# Designing a minibinder for a Rhodococcus DUF2267 protein

A lone arginine carries the only charge in an otherwise largely hydrophobic site on this target, a DUF2267 domain-containing protein from Rhodococcus.

Target sequence: MSAMSLSARVQKLFDAANSAGRTDTAESVAAAVGAALSRTLSRADIQALLDGADTPDNEVLTAVAAHFEAPASYLTGTPEEQADYDAQLDFYFSLTTSQLSTIALRARNANMPSAAVNALTNLINETHEKYGDPNGQDS

Starting 64-residue minibinder: SIRWVLRIRRGDRVEEQLLVFDTPADIERNARRIAAGIYSLRYGGSLEVFDPDDPDDPWLSLEN

A model of the two together, with the target as the first chain:
Amino acid sequence: MSAMSLSARVQKLFDAANSAGRTDTAESVAAAVGAALSRTLSRADIQALLDGADTPDNEVLTAVAAHFEAPASYLTGTPEEQADYDAQLDFYFSLTTSQLSTIALRARNANMPSAAVNALTNLINETHEKYGDPNGQDS
Amino acid sequence: SIRWVLRIRRGDRVEEQLLVFDTPADIERNARRIAAGIYSLRYGGSLEVFDPDDPDDPWLSLEN
Repeated sequence: MSAMSLSARVQKLFDAANSAGRTDTAESVAAAVGAALSRTLSRADIQALLDGADTPDNEVLTAVAAHFEAPASYLTGTPEEQADYDAQLDFYFSLTTSQLSTIALRARNANMPSAAVNALTNLINETHEKYGDPNGQDS
Repeated sequence: SIRWVLRIRRGDRVEEQLLVFDTPADIERNARRIAAGIYSLRYGGSLEVFDPDDPDDPWLSLEN
């Protein structure tokens, strides 16, 4: 599997949330996580995580993952565990490039096997490459 | 047994397919069915993939 850095995985969570219409920022995440843990966290703490300059403890990482409705293992787990959730995120991003209206994806509570999600992502990407030219071919 | 329903709406017509994901062959076959359904939405309609025991909370819901 691709070895994404922790900061890259956190950025991916921000990107997915923004694509879903959320307005998460380093400041808002720091506030939400700090409140959830009854700890003082600042924008700078979350920004340092995003910049790869500092890694907070696992309690904070778990709460960051929870804020984005992602499993804690995406930020604290093994490469295999991280790959499972990456599959869901990659599928989500593949759908957004298809320009379909209104997408609901409930990956965090779904019992859909990761192997099926990976196969779908590959099929979507292959289909987009073949049929992603101007819609004239598809019409 | 892992079972999902693929539902596709076209106008007033609704088509449903039970998808079983128990073997690698099942996974490949049913991933292709879902992908084909997604791509068919270019012509209009809607698609859901849901647990038959929890149909009001679909894993995937798309429309065009």

Every structure and binding effect described here was computed, not measured.

Initially, the binder's helix lay against target Leu120 and Leu123, and its last strand paired with the target backbone between Ser101 and Arg106. A script chose the mutations, applying each set to the best binder so far, the working design. All mutated residues are the binder's, and the partners they touch are the target's.

## Candidate 1

Isoleucine 38 went to glutamine and glutamate 63 to histidine. Ile38 had rested against target Leu95 and Leu100, while Glu63 had hydrogen-bonded through its backbone to Ser101. All told, the variant was predicted to bind far more weakly. No reliable pose emerged, perhaps because a polar amide suited the leucine patch poorly.

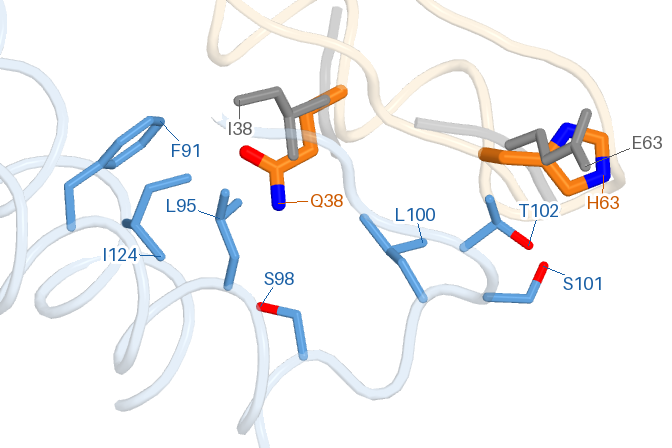
Isoleucine 38 to glutamine and glutamate 63 to histidine, overlaid on the earlier pose, with old side chains gray, new ones orange, and target residues including Leu95 and Ser101 blue. These views use one predicted model apiece and draw its polar contacts as dashes; the text goes by what most predictions agree on, which may be fewer bonds.

## Candidate 2

Glutamate 28, which grazed target Ala119, changed to arginine, and isoleucine 38, against Leu95 and Leu100, to leucine. The modelled interaction suffered badly, leaving the binder's placement uncertain. Leucine is also hydrophobic, so position 38 may depend on shape, although the charge reversal could equally have been responsible.

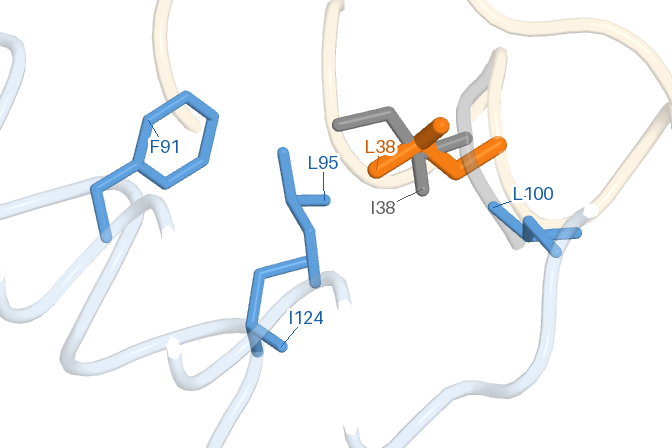
Isoleucine 38 to leucine, overlaid on the earlier pose near target Leu95 and Leu100.

## Candidate 3

The mutations were tyrosine 39 to arginine, arginine 42 to lysine and tryptophan 59 to arginine. Tyr39 had touched target Thr127, Arg42 had no lasting partner, and Trp59 had nestled among Phe91, Leu105, Ala110, Met112 and Leu120. Predicted recognition of the target was much poorer, with no dependable pose. Placing a charge in the tryptophan's hydrophobic pocket was a likely cost.

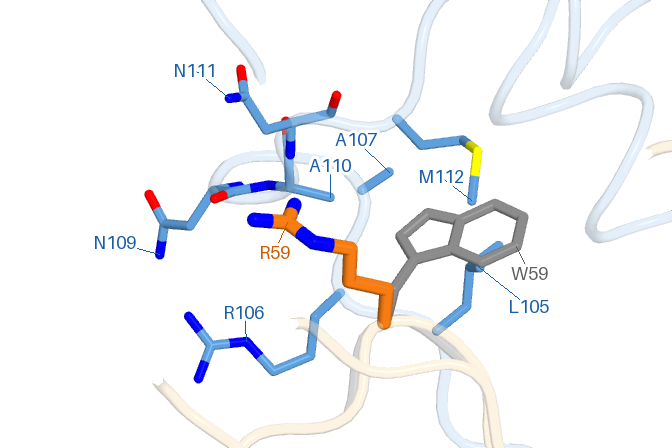
Tryptophan 59 to arginine, overlaid on the earlier pose near target Leu105 and Met112.

## Candidate 4

Tyrosine 39 went to arginine, leucine 60 to lysine and leucine 62 to asparagine. Tyr39 had met target Thr127, Leu60 had met Phe91, and Leu62 had bridged Leu95 and Ile103. Overall, this variant was expected to bind far more weakly. It could not be placed reliably, plausibly because charged and polar groups had replaced so much packing surface.

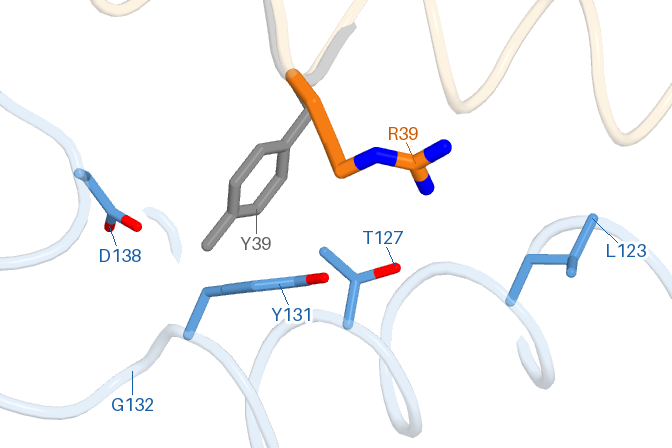
Tyrosine 39 to arginine, overlaid on the earlier pose near target Leu123 and Thr127.

## Candidate 5

Tryptophan 4 changed to phenylalanine and serine 61 to threonine. Trp4 had covered target Ala110, Asn111 and Met112, while Ser61 had paired with the Ala104 backbone. The computed interaction benefited greatly, and this became the working design.

Phe4 still touched Asn111 and Met112, and Thr61 kept the pairing. Binder Leu62 gained target Leu100 and Glu63 paired with the Thr102 backbone, though Ala31 lost Ala119. The smaller ring may have fitted the target loop better, or threonine may have steadied the strand in this setting.

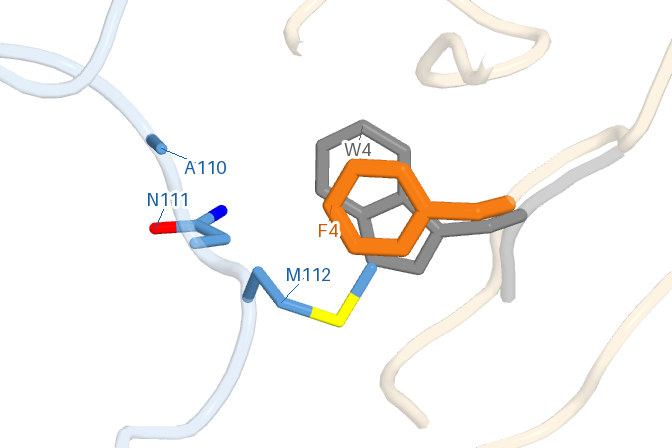
Tryptophan 4 to phenylalanine beside target Ala110, Asn111 and Met112.

## Candidate 6

Alanine 35 went to lysine, arginine 42 to histidine and tryptophan 59 to glutamine. Ala35 had touched target Leu123, Arg42 had skimmed Asp138, and Trp59 had filled its pocket while hydrogen-bonding to Gln88. Modelled recognition was far poorer, and no pose was convincing. Glutamine probably left the pocket underfilled, and lysine may have crowded Leu123.

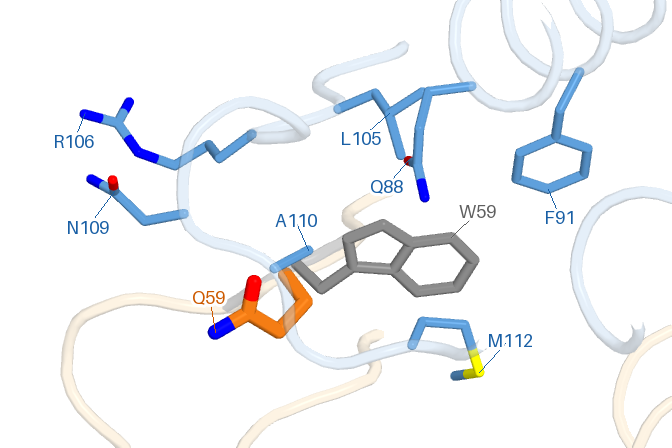
Tryptophan 59 to glutamine, overlaid on the earlier pose near target Gln88, Phe91 and Met112.

## Candidate 7

Arginine 32 changed to threonine, tryptophan 59 to isoleucine and glutamate 63 to threonine. Arg32 had leaned on target Leu123, Trp59 had occupied the pocket, and Glu63 had paired with Ser101 and Thr102. Altogether, the variant was predicted to bind much more weakly.

The binder shifted: Thr32 met target Gly21, Thr63 brushed Phe91, and Ile59 touched Arg106, Ala107 and Met112 but not Phe91, Leu105 or Leu120. Hydrophobicity alone may not replace tryptophan's broad ring.

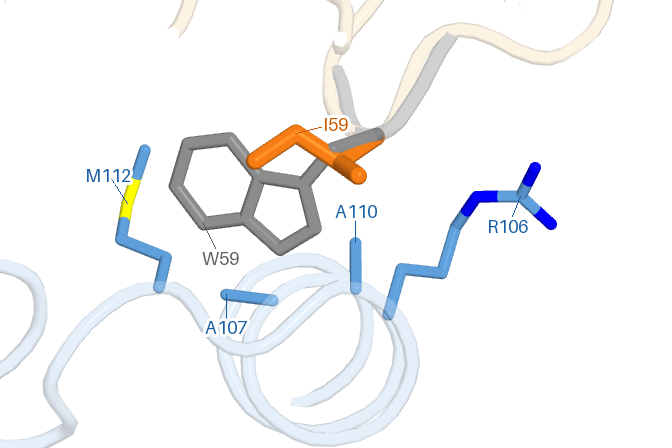
Tryptophan 59 to isoleucine near target Arg106 and Met112, with the old binder overlaid on the new pose.

## Candidate 8

Aspartate 57 went to serine, proline 58 to aspartate and leucine 60 to methionine. Asp57 had formed a salt bridge with target Arg106, which Pro58 grazed, and Leu60 had contacted Phe91 and Leu105. The predicted interaction suffered heavily, without a trustworthy pose. Removing both the bridging carboxylate and proline's rigidity may have loosened the binder's loop.

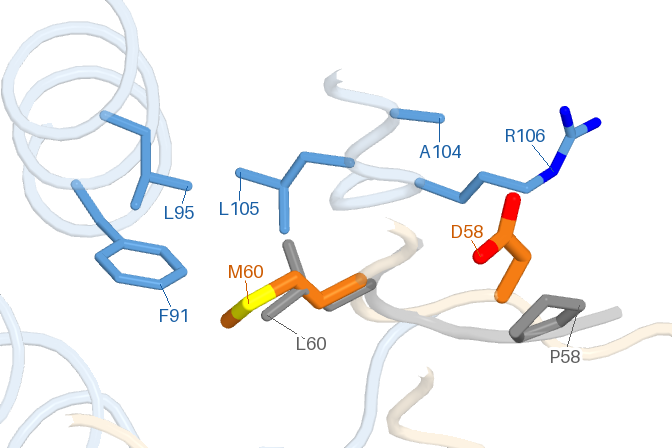
Leucine 60 to methionine and proline 58 to aspartate, overlaid on the earlier pose near target Phe91 and Arg106.

## Candidate 9

Phenylalanine 4 changed to valine, phenylalanine 21 to asparagine and tyrosine 43 to arginine. Phe4 had covered target Asn111 and Met112, Phe21 had covered Met112, Pro113 and Ala116, and Tyr43 had no regular partner. Computed recognition was much poorer. The placement was unresolved, conceivably because the target loop had lost its aromatic cover.

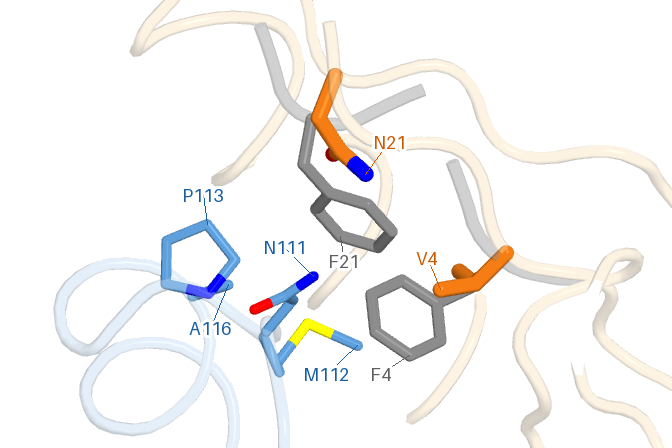
Phenylalanine 21 to asparagine and phenylalanine 4 to valine, overlaid on the earlier pose near target Met112 and Pro113.

## Candidate 10

Tyrosine 43, without a consistent target contact, went to lysine, and threonine 61, paired with Ala104, returned to serine. All told, predicted binding was far weaker.

Lys43 found no stable partner, and Ser61 only skimmed Ala104. Binder Leu60 and Leu62 lost target Leu105 and Leu100 respectively, although Arg42 gained a hydrogen bond to the Pro134 backbone. The strand seemed looser, but either mutation could have caused that.

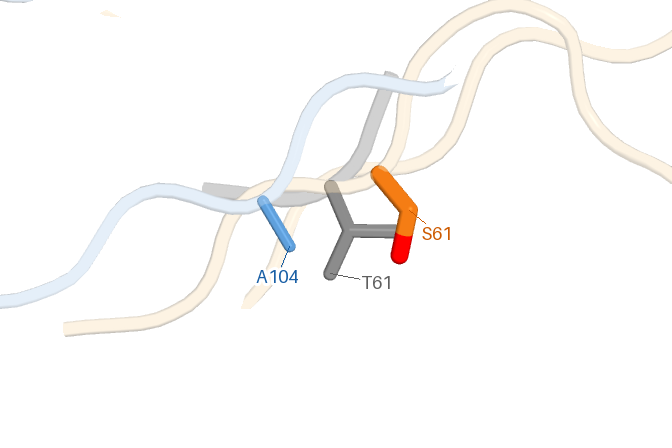
Threonine 61 to serine beside target Ala104.

## Candidate 11

Tyrosine 43 to lysine now accompanied glutamate 63 to glutamine. Only Glu63 had steady partners, target Ser101 and Thr102. The modelled interaction suffered severely.

The binder moved, leaving Gln63 unpaired and brushing target Phe91, while Lys43 grazed Glu69 and Gln88. Trp59 lost Leu105 and its hydrogen bond to Gln88. Lys43, shared with the previous candidate, was a suspect, though Tyr43's contacts did not explain why.

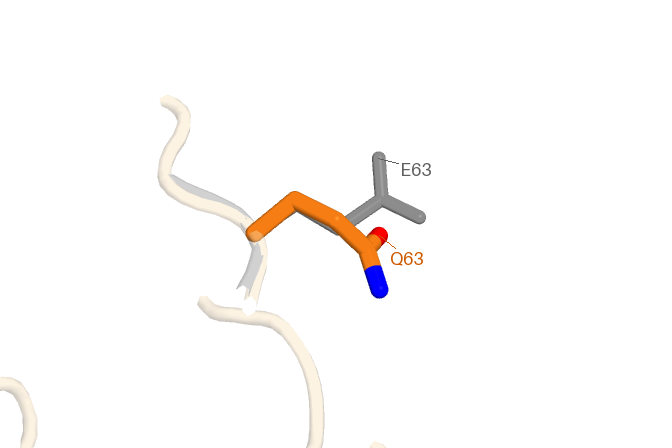
Glutamate 63 to glutamine, with the old binder overlaid on the new pose.

## Candidate 12

Valine 49, at the fringe of target Met112, changed to arginine, and leucine 62, against Leu100 and Ile103, to valine. Predicted recognition was far poorer, and no credible pose appeared. Valine may have lacked leucine's reach, or arginine may have intruded near the methionine.

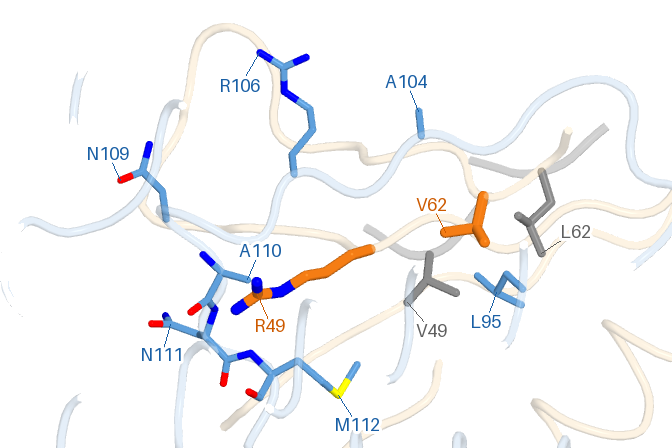
Leucine 62 to valine and valine 49 to arginine, overlaid on the earlier pose near target Leu95 and Met112.

## Candidate 13

Alanine 31 went to tyrosine, tyrosine 39 to asparagine and leucine 62 to tyrosine. Ala31 had touched target Leu120, Tyr39 had touched Thr127, and Leu62 had spanned Leu100 and Ile103. Overall, the variant was expected to bind much more weakly. Its position remained uncertain, possibly because the new rings overfilled closely packed spaces.

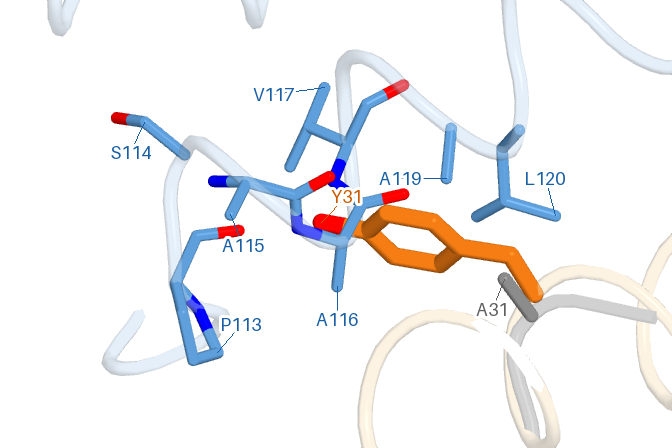
Alanine 31 to tyrosine, overlaid on the earlier pose near target Ala116, Ala119 and Leu120.

## Candidate 14

Tyrosine 39 changed to leucine, threonine 61 to serine and glutamate 63 to glutamine. Tyr39 had rested on target Thr127, Thr61 had paired with Ala104, and Glu63 with Ser101 and Thr102. The predicted interaction benefited, making this the working design.

Leu39 retained Thr127, and the strand pairing held. Binder Asp57 added a backbone hydrogen bond to Arg106 and Leu62 reached Leu95, while Leu60 lost Leu105. Ser61 and Gln63 had each appeared in poorer candidates, so nonpolar Leu39 was a plausible contributor, though it was not tested alone.

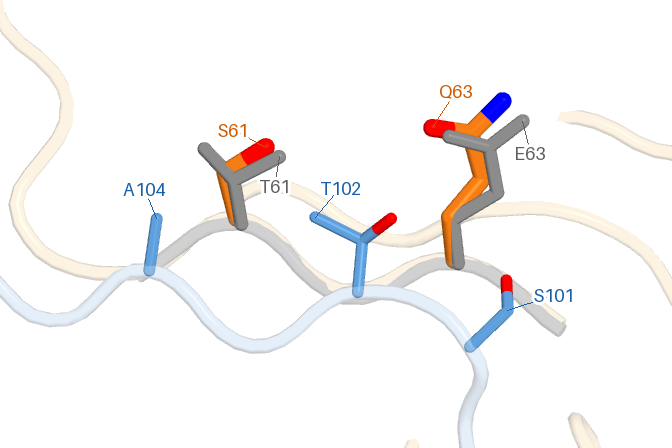
Glutamate 63 to glutamine and threonine 61 to serine beside target Ser101, Thr102 and Ala104.

## Candidate 15

Leucine 41, against target Leu100, went to phenylalanine, and aspartate 57, salt-bridged to Arg106, to valine. In this variant, computed recognition was much poorer.

Val57 still touched Arg106, but without the salt bridge or backbone hydrogen bond. Phe41 met Ser101 instead of Leu100, and binder Gln63 lost its pairing with the Ser101 backbone. Both the missing charge and the bulkier ring could have mattered.

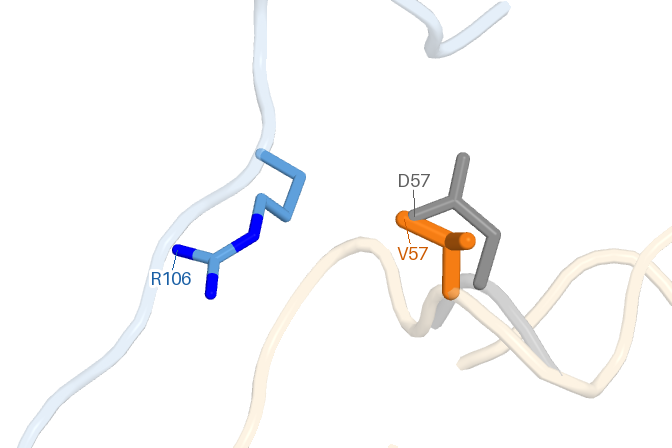
Aspartate 57 to valine beside target Arg106.

## Candidate 16

Proline 58, lightly touching target Arg106, changed to tyrosine, and leucine 62, among Leu95, Leu100 and Ile103, to isoleucine. All told, the variant was predicted to bind far more weakly.

Tyr58 lay against Ala104 and Arg106 and hydrogen-bonded to the latter, but binder Asp57 lost its packing and backbone bond there. Ile62 missed Leu95, and Leu41 lost Leu100. The added contacts apparently could not offset the disturbed ones.

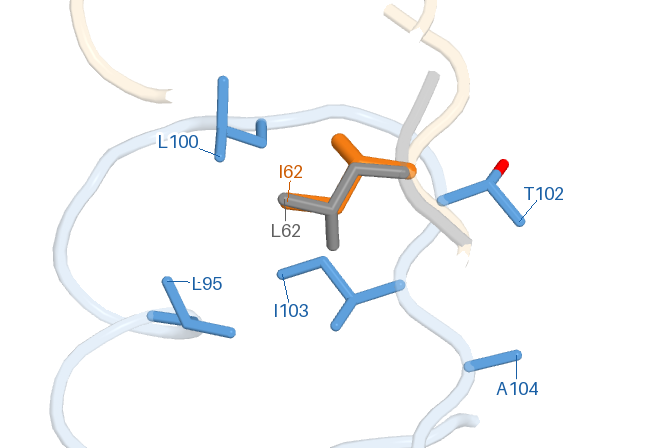
Leucine 62 to isoleucine beside target Leu95, Leu100 and Ile103.

## What the target wants

Candidate 14 was the best design, predicted to bind far better than the start. It carried tryptophan 4 to phenylalanine, tyrosine 39 to leucine and glutamate 63 to glutamine, with position 61 back at serine.

Final sequence: SIRFVLRIRRGDRVEEQLLVFDTPADIERNARRIAAGILSLRYGGSLEVFDPDDPDDPWLSLQN

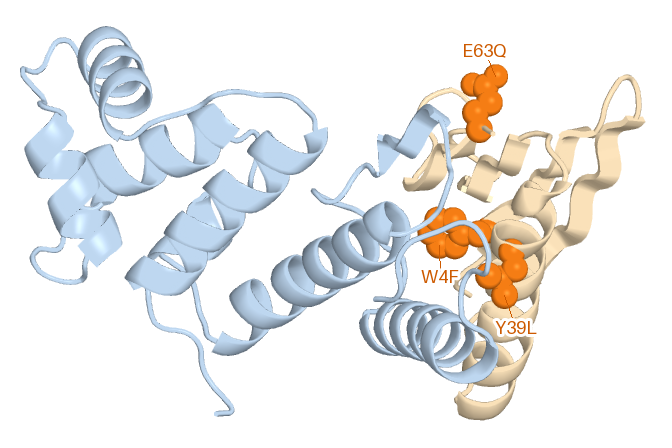
The final complex, with the target pale blue, the binder pale orange and side chains that differ from the start as orange spheres.

Because mutations always came in groups, preferences at single positions remain inferences. The predictions favored a binder strand paired with the target from Ser101 to Arg106, with Trp59 filling the hydrophobic pocket, Leu60 and Leu62 packed alongside, and acidic Asp57 facing the arginine. Positions 61 and 63 bonded through the backbone, and their side-chain preferences seemed to depend on context.

Elsewhere on the binder, they favored aromatic Phe4 and Phe21 over the target's Met112 loop, small Ala31 and Ala35, and aliphatic Ile38, Leu39 and Leu41. They argued against charged or polar replacements on this hydrophobic face, added bulk at the alanines, and replacing Tyr43 or Pro58. Even swaps between leucine and isoleucine at positions 38 and 62 appeared only in candidates with much weaker predicted binding.